Q: What is the target, and where is its site?

A: It is a DUF2188 domain-containing protein from Pseudoxanthomonas, possibly just one domain of it. The site spans a helix, neighboring strands and a loop near the C-terminus.

Q: The binder is a nanobody, and both chains are numbered sequentially.

Target: MMTFDLFHAPAQDGLYALSINESPPLHFASRGAALSYAVKLATQRQQQGLDYAINIEGGDGRWRLFEGWRLCA

Starting nanobody: QVQLQESGGGSVQAGGSLRLSCVASGSTFSIMNMDWYRQAPGKQRELVAGINPGGGTRYGDFVKGRFTISRDNAKNTVYLQMDSLKPEDTAVYYCAAWYLSSSYGLFEYWGHGTQVTVSS

The predicted pose of the binder on its target:
């Protein structure tokens, strides 16, 4: 399982954090860049039939979970 | 652009059954992950069931085999068969769709919801 956590607001340094599993966050100049990186990796996992989860913090403070799972049992 | 329209909600007695439908507009249905969520008054929205483009399914823990999600790609429709309904299943049920585009990111769409009421 590869899990991506994308925060809505930038940190105080102005960078957008993307956490992948338990690794230290990666930092991006924009929320769109962080999302594009996460989607690129998740798409590769999807093509390999591997699980992934993308958690996105919305502007309302609620997290949205997008889980991809195996295409076959 | 995708629009989702739920139907099939209503009132039933405990132990009864309902079948929800969600029709999606647009040409991308076959690559979409389709989910059902529910939200009862005063509670957070929770996943009920999901079905991926390959037909793989998953369910929230509270479902315990009572609900079945399915899809008909020819009709651009996802279904939720709900059996052995309990009063605690009373909620607004939402259809959601999402997919990934490596060029353009993640797309998410929501229906307006359909009310399910289960009386004891």
């Amino acid at each position: 399982m590869m899990t991506f956590d994308l925060f809505h607001a930038p940190a105080q340094d102005g960078l957008y954090a993307l956490s992948i599993n338990e690794s230290p966050p990666l930092h991006f100049a924009s929320r769109g860049a962080a999302l594009s990186y996460a989607v690129k990796l998740a798409t590769q996992r999807q093509q390999q039939g591997l699980d992934y989860a993308i958690n996105i913090e919305g502007g309302d403070g609620r997290w949205r979970l997008f889980e991809g799972w195996r295409l076959c049992a | 652009q995708v629009q989702l329209q739920e139907s099939g909600g209503g009132s039933v007695q405990a132990g009864g059954s309902l079948r929800l439908s969600c029709v999606a507009s647009g040409s991308t249905f076959s690559i979409m992950n389709m989910d059902w969520y529910r939200q009862a008054p005063g509670k957070q929205r929770e996943l009920v069931a999901g079905i991926n483009p390959g037909g793989g399914t998953r369910y929230g823990d509270f479902v315990k085999g009572r609900f079945t999600i399915s899809r008909d790609n020819a009709k651009n429709t996802v279904y939720l068969q709900m059996d052995s309904l309990k009063p605690e299943d009373t909620a607004v049920y939402y259809c959601a769709a999402w997919y990934l585009s490596s060029s353009y990111g993640l797309f998410e769409y929501w229906g307006h919801g359909t009310q399910v009421t289960v009386s004891s």

How are replacements judged?

A: Each mutant is compared with the current lead, initially the starting nanobody. Structures and outcomes alike are computed, and none is measured.

Q: In the binder's CDR3, G105 only grazes target V39. What does G105V do?

A: It is predicted to weaken binding. The mutant has no reliable pose, so the cause is uncertain, but the loop may need glycine's small size or backbone freedom.

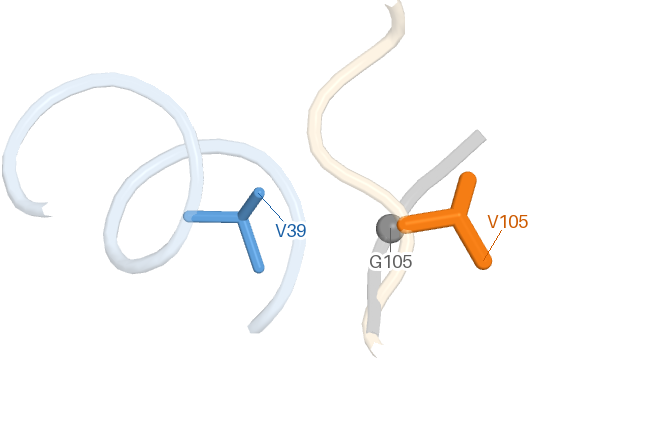
G105V is overlaid on the earlier pose near target V39, with the old residue gray, the new one orange and the target blue. Each close-up shows one of several predicted models, with close polar atoms joined by dashes; the text goes by what most predictions agree on, which may be fewer bonds.

Q: Binder S102, also in CDR3, rests against target T43. What about S102D?

A: The calculation disfavors it. No dependable pose emerges, though a charged group might be costly to shield from water against this helix.

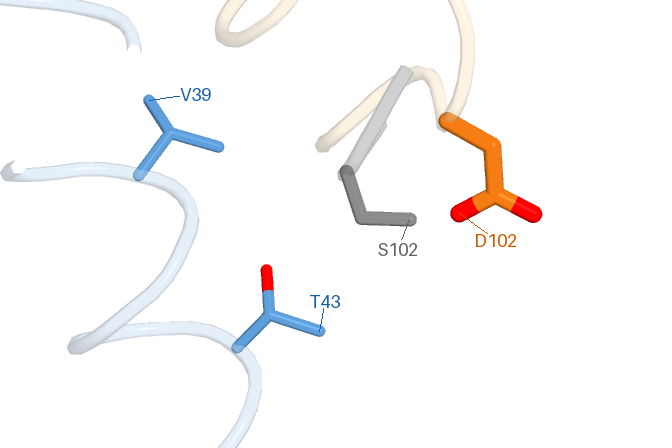
S102D is overlaid on the earlier pose beside target V39 and T43.

Q: In CDR2, binder R58 lies against target E67 and W69 and forms a salt bridge with E67. How does R58K fare?

A: It performs about the same in silico, so the current lead stays. Lysine keeps the salt bridge without the packing, suggesting that charge matters more here than arginine's shape.

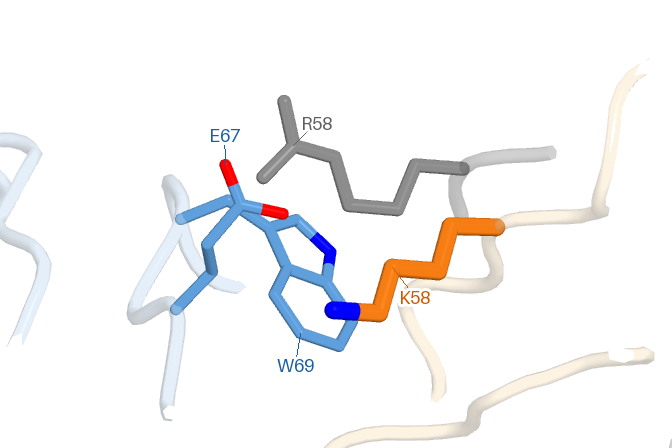
R58K is shown with target E67 and W69.

Q: And R58I, at that same contact with target E67 and W69?

A: This replacement is expected to hurt. Its pose is uncertain, but isoleucine cannot form a salt bridge, which fits a preference for a long, positive side chain.

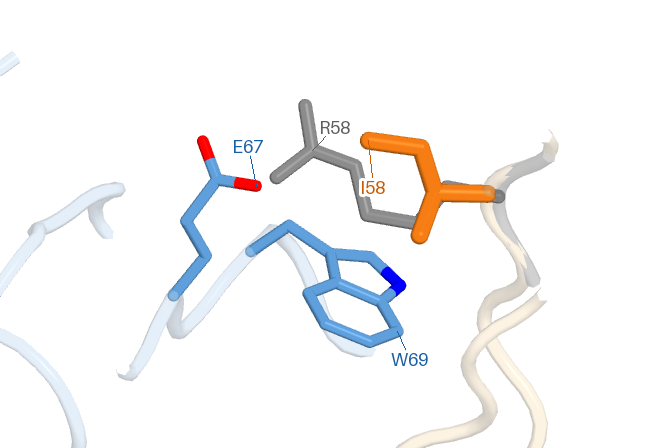
R58I is overlaid on the earlier pose beside target E67 and W69.

Q: Binder W98, in CDR3, packs against target Y52, F66, E67 and G68. What happens with W98K?

A: The mutant is predicted to bind worse. It cannot be placed with confidence, but a thin, charged lysine is probably a poor substitute for a broad ring against target aromatics.

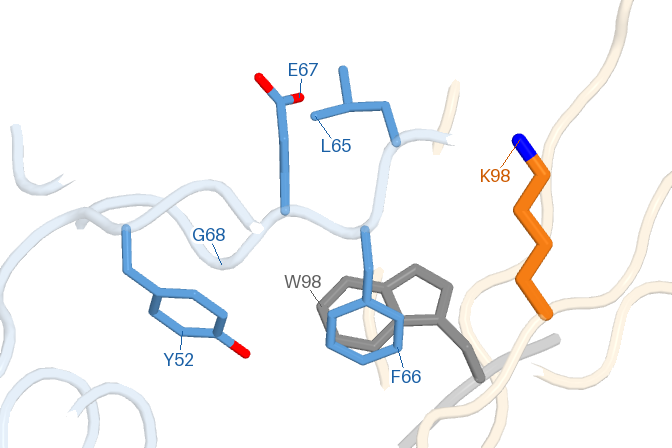
W98K is shown with target Y52, L65, F66, E67 and G68.

Q: Binder N52, in CDR2, touches target W69 and hydrogen-bonds to its backbone. What does N52L do?

A: It underperforms in silico and yields no trustworthy pose. Leucine is similar in size, but its side chain cannot hydrogen-bond, which may explain the loss.

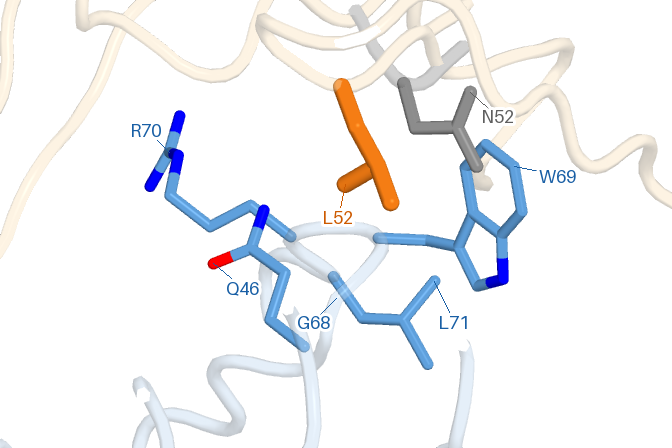
N52L is shown with target Q46, G68, W69, R70 and L71.

Q: In CDR3, binder L100 sits against target V39, A42 and Y52. How about L100M?

A: Predicted binding is essentially unchanged, and the current lead stands. The pose is unreliable, so it is only a guess that one medium-sized hydrophobic side chain stands in for another.

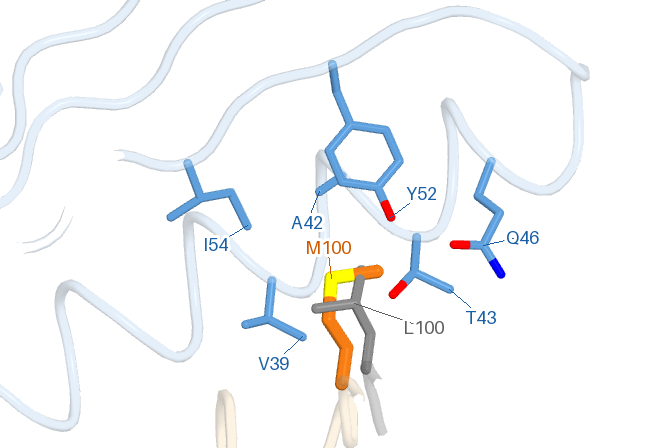
L100M is shown with target V39, A42, T43, Q46, Y52 and I54.

Q: Its neighbor, binder S101, just brushes target V39. What comes of S101T?

A: The calculation favors it, and this mutant becomes the current lead. T101 makes no consistent target contact, but binder Y104 now packs against target S36, V39 and K40. The branched threonine may act indirectly, shaping CDR3 so that the tyrosine meets the helix.

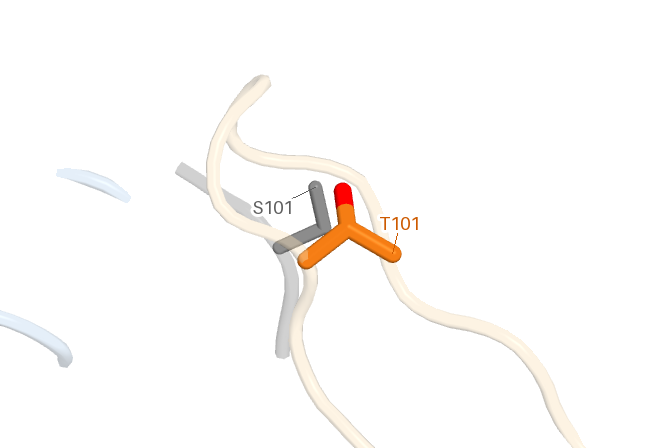
S101T is shown with no target residue close enough to be drawn.

Q: In the current lead, CDR3 residue E108 forms a salt bridge with target R64 and touches target F66. What about E108N?

A: It makes little predicted difference and is not carried forward. N108 still touches F66, but the salt bridge goes, as does a hydrogen bond from binder Y37 to R64. These links may add little because water competes for them.

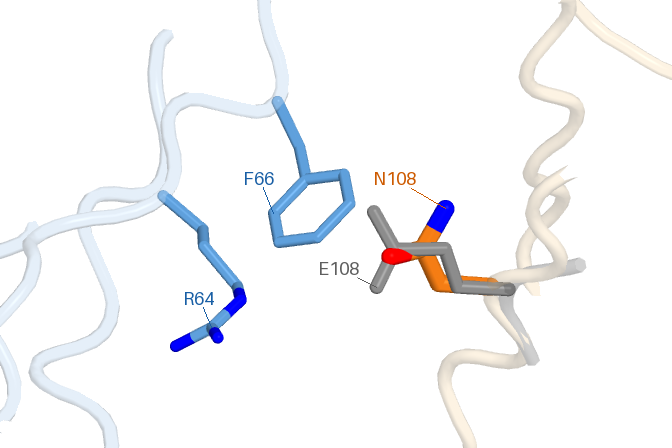
E108N is shown with target R64 and F66.

Q: Binder L100 now contacts target V39 and Y52. What does L100W do?

A: It is predicted to weaken binding greatly. No convincing pose is found. Since methionine is tolerated, tryptophan's double ring may be too bulky for the space between helix and strand.

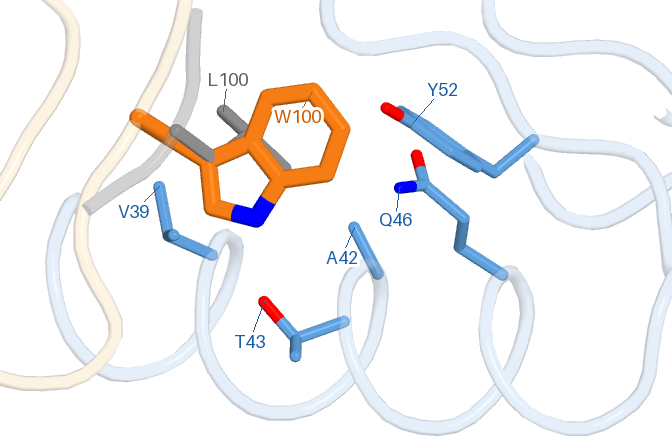
L100W is overlaid on the earlier pose among target V39, A42, T43, Q46 and Y52.

Q: In the current lead, binder N52 hydrogen-bonds to the backbone of target W69 and R70 and packs against W69 and L71. How does N52R fare?

A: It outperforms in silico and joins S101T in the current lead. R52 still touches W69 but hydrogen-bonds to the backbone of target E67, while binder R58 gains a salt bridge with target D51. Unlike leucine, arginine can donate hydrogen bonds, and its reach may allow a better fit.

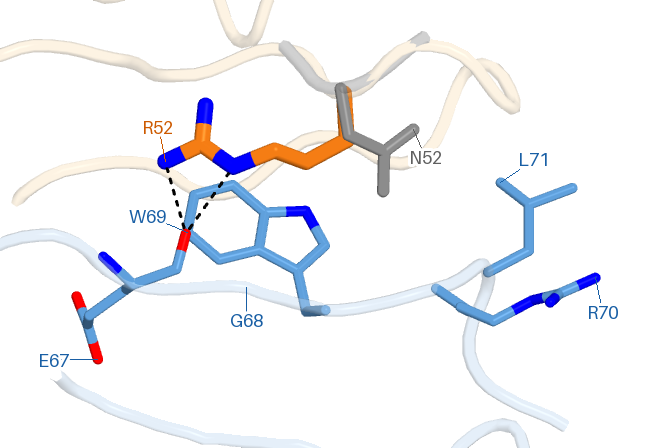
N52R is shown with target E67, G68, W69, R70 and L71.

Q: Binder G55, in CDR2, makes only glancing contact with target L71. And G55S?

A: The calculation strongly disfavors it, and the pose is in doubt. So faint a contact does not explain that. Perhaps the loop needs a backbone bend that glycine adopts most easily.

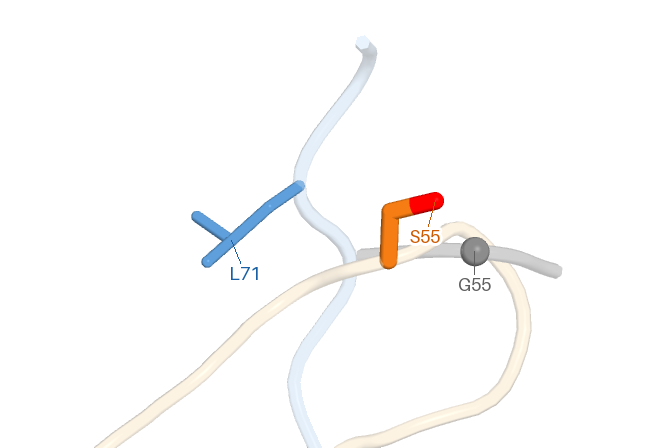
G55S is shown with target L71.

Q: In CDR3, binder Y104 lies across target S36, V39 and K40. What happens with Y104L?

A: It is expected to hurt a great deal. There is no secure pose to inspect, but leucine probably cannot cover the helix as tyrosine's flat ring does.

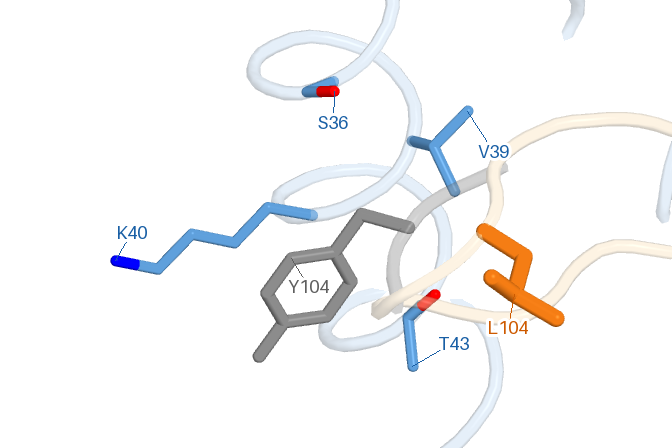
Y104L is overlaid on the earlier pose beside target S36, V39, K40 and T43.

Q: Binder W98 now packs against target Y52, F66 and E67. What about W98V?

A: The mutant is predicted to bind far worse, with no reliable pose. Valine is hydrophobic but small. Taken with the lysine result, this suggests the position needs a large aromatic surface.

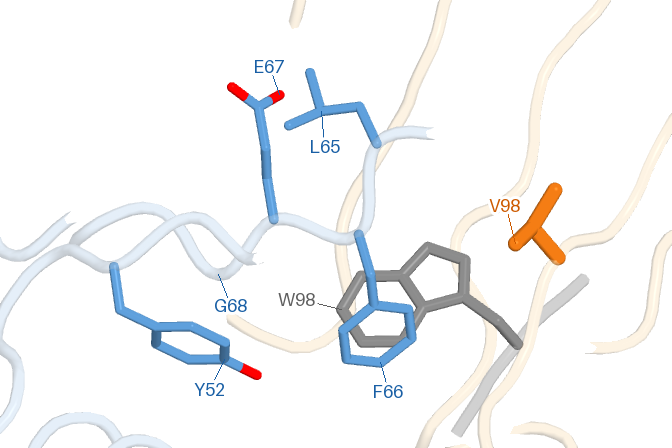
W98V is shown with target Y52, L65, F66, E67 and G68.

Q: Binder R52 hydrogen-bonds to the backbone of target E67 and rests on target W69. What does R52M do?

A: It underperforms by a wide margin in silico. M52 packs against target G68 and W69, but the hydrogen bond to E67 is gone. So are the bond from the backbone of binder G56 to W69 and the salt bridge from binder R58 to target D51. As with leucine, nonpolar contact seems unable to replace a hydrogen-bond donor here.

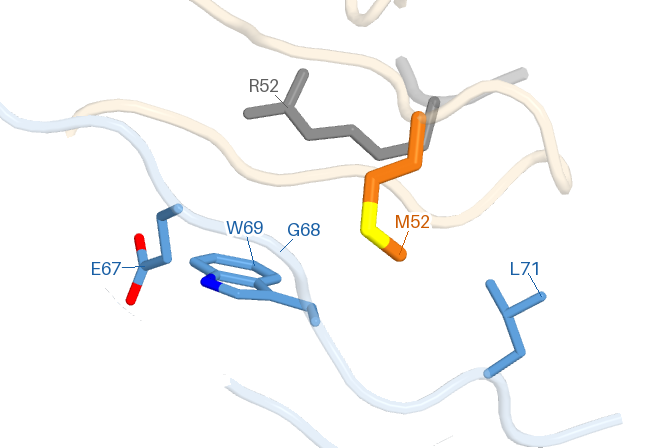
R52M is shown with target E67, G68, W69 and L71.

Q: Binder L100 still touches target V39 and Y52. How does L100F fare?

A: It is predicted to strengthen binding and is kept in the current lead. F100 retains both contacts and reaches target A42, T43 and I54, while binder L106 gains contact with V39. A single ring plausibly fills the space better than leucine or methionine, without tryptophan's bulk. Binder G56 loses its bond to target W69, and binder R58 its salt bridge to target D51, so neither appears essential.

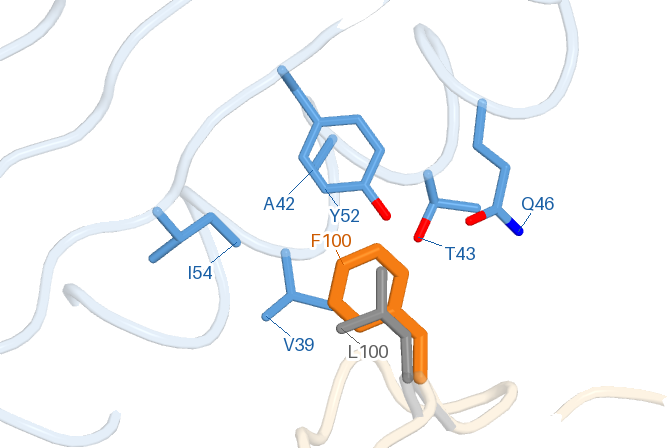
L100F is shown with target V39, A42, T43, Q46, Y52 and I54.

Q: Which design comes out best overall?

A: The one carrying N52R, L100F and S101T. It is predicted to bind far better than the starting nanobody, though confidence in its modelled interface is only moderate.

Final nanobody: QVQLQESGGGSVQAGGSLRLSCVASGSTFSIMNMDWYRQAPGKQRELVAGIRPGGGTRYGDFVKGRFTISRDNAKNTVYLQMDSLKPEDTAVYYCAAWYFTSSYGLFEYWGHGTQVTVSS

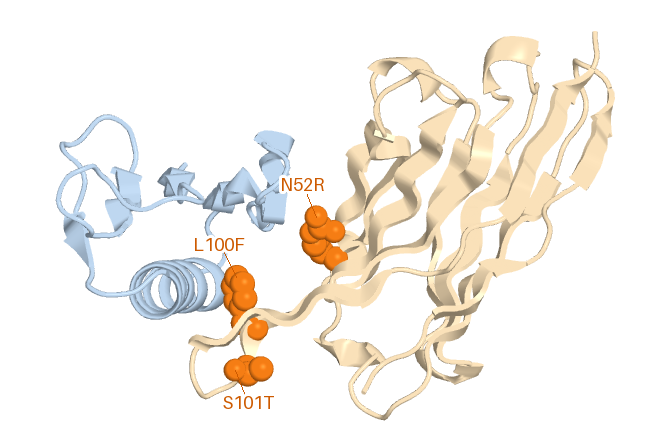
The final complex has the target in pale blue, the binder in pale orange and the side chains that differ from the start as orange spheres.

Q: What does this target want from a binder?

A: The predictions favor aromatic side chains in CDR3. Binder W98 covers target Y52 and F66, F100 fits between the helix and target Y52 and I54, and Y104 lies along the helix from target S36 to T43. Binder L106 adds hydrophobic contact with target V39 and F66, and threonine at binder position 101 seems to help indirectly.

In CDR2, they favor a hydrogen-bond donor at binder position 52, with arginine the best of those tried, reaching the target backbone beside W69. Arginine or lysine suits binder position 58, although in the final model R58 only packs against W69. The salt bridge from binder E108 to target R64 looks dispensable. Binder framework residue R45 sits near the like charge of target R62, a possible liability that remains untested.

The predictions argue against giving up the binder's rings at 98 and 104, overfilling 100 with tryptophan, placing aspartate at 102, putting nonpolar side chains at 52 or 58, and replacing the glycines at 55 and 105.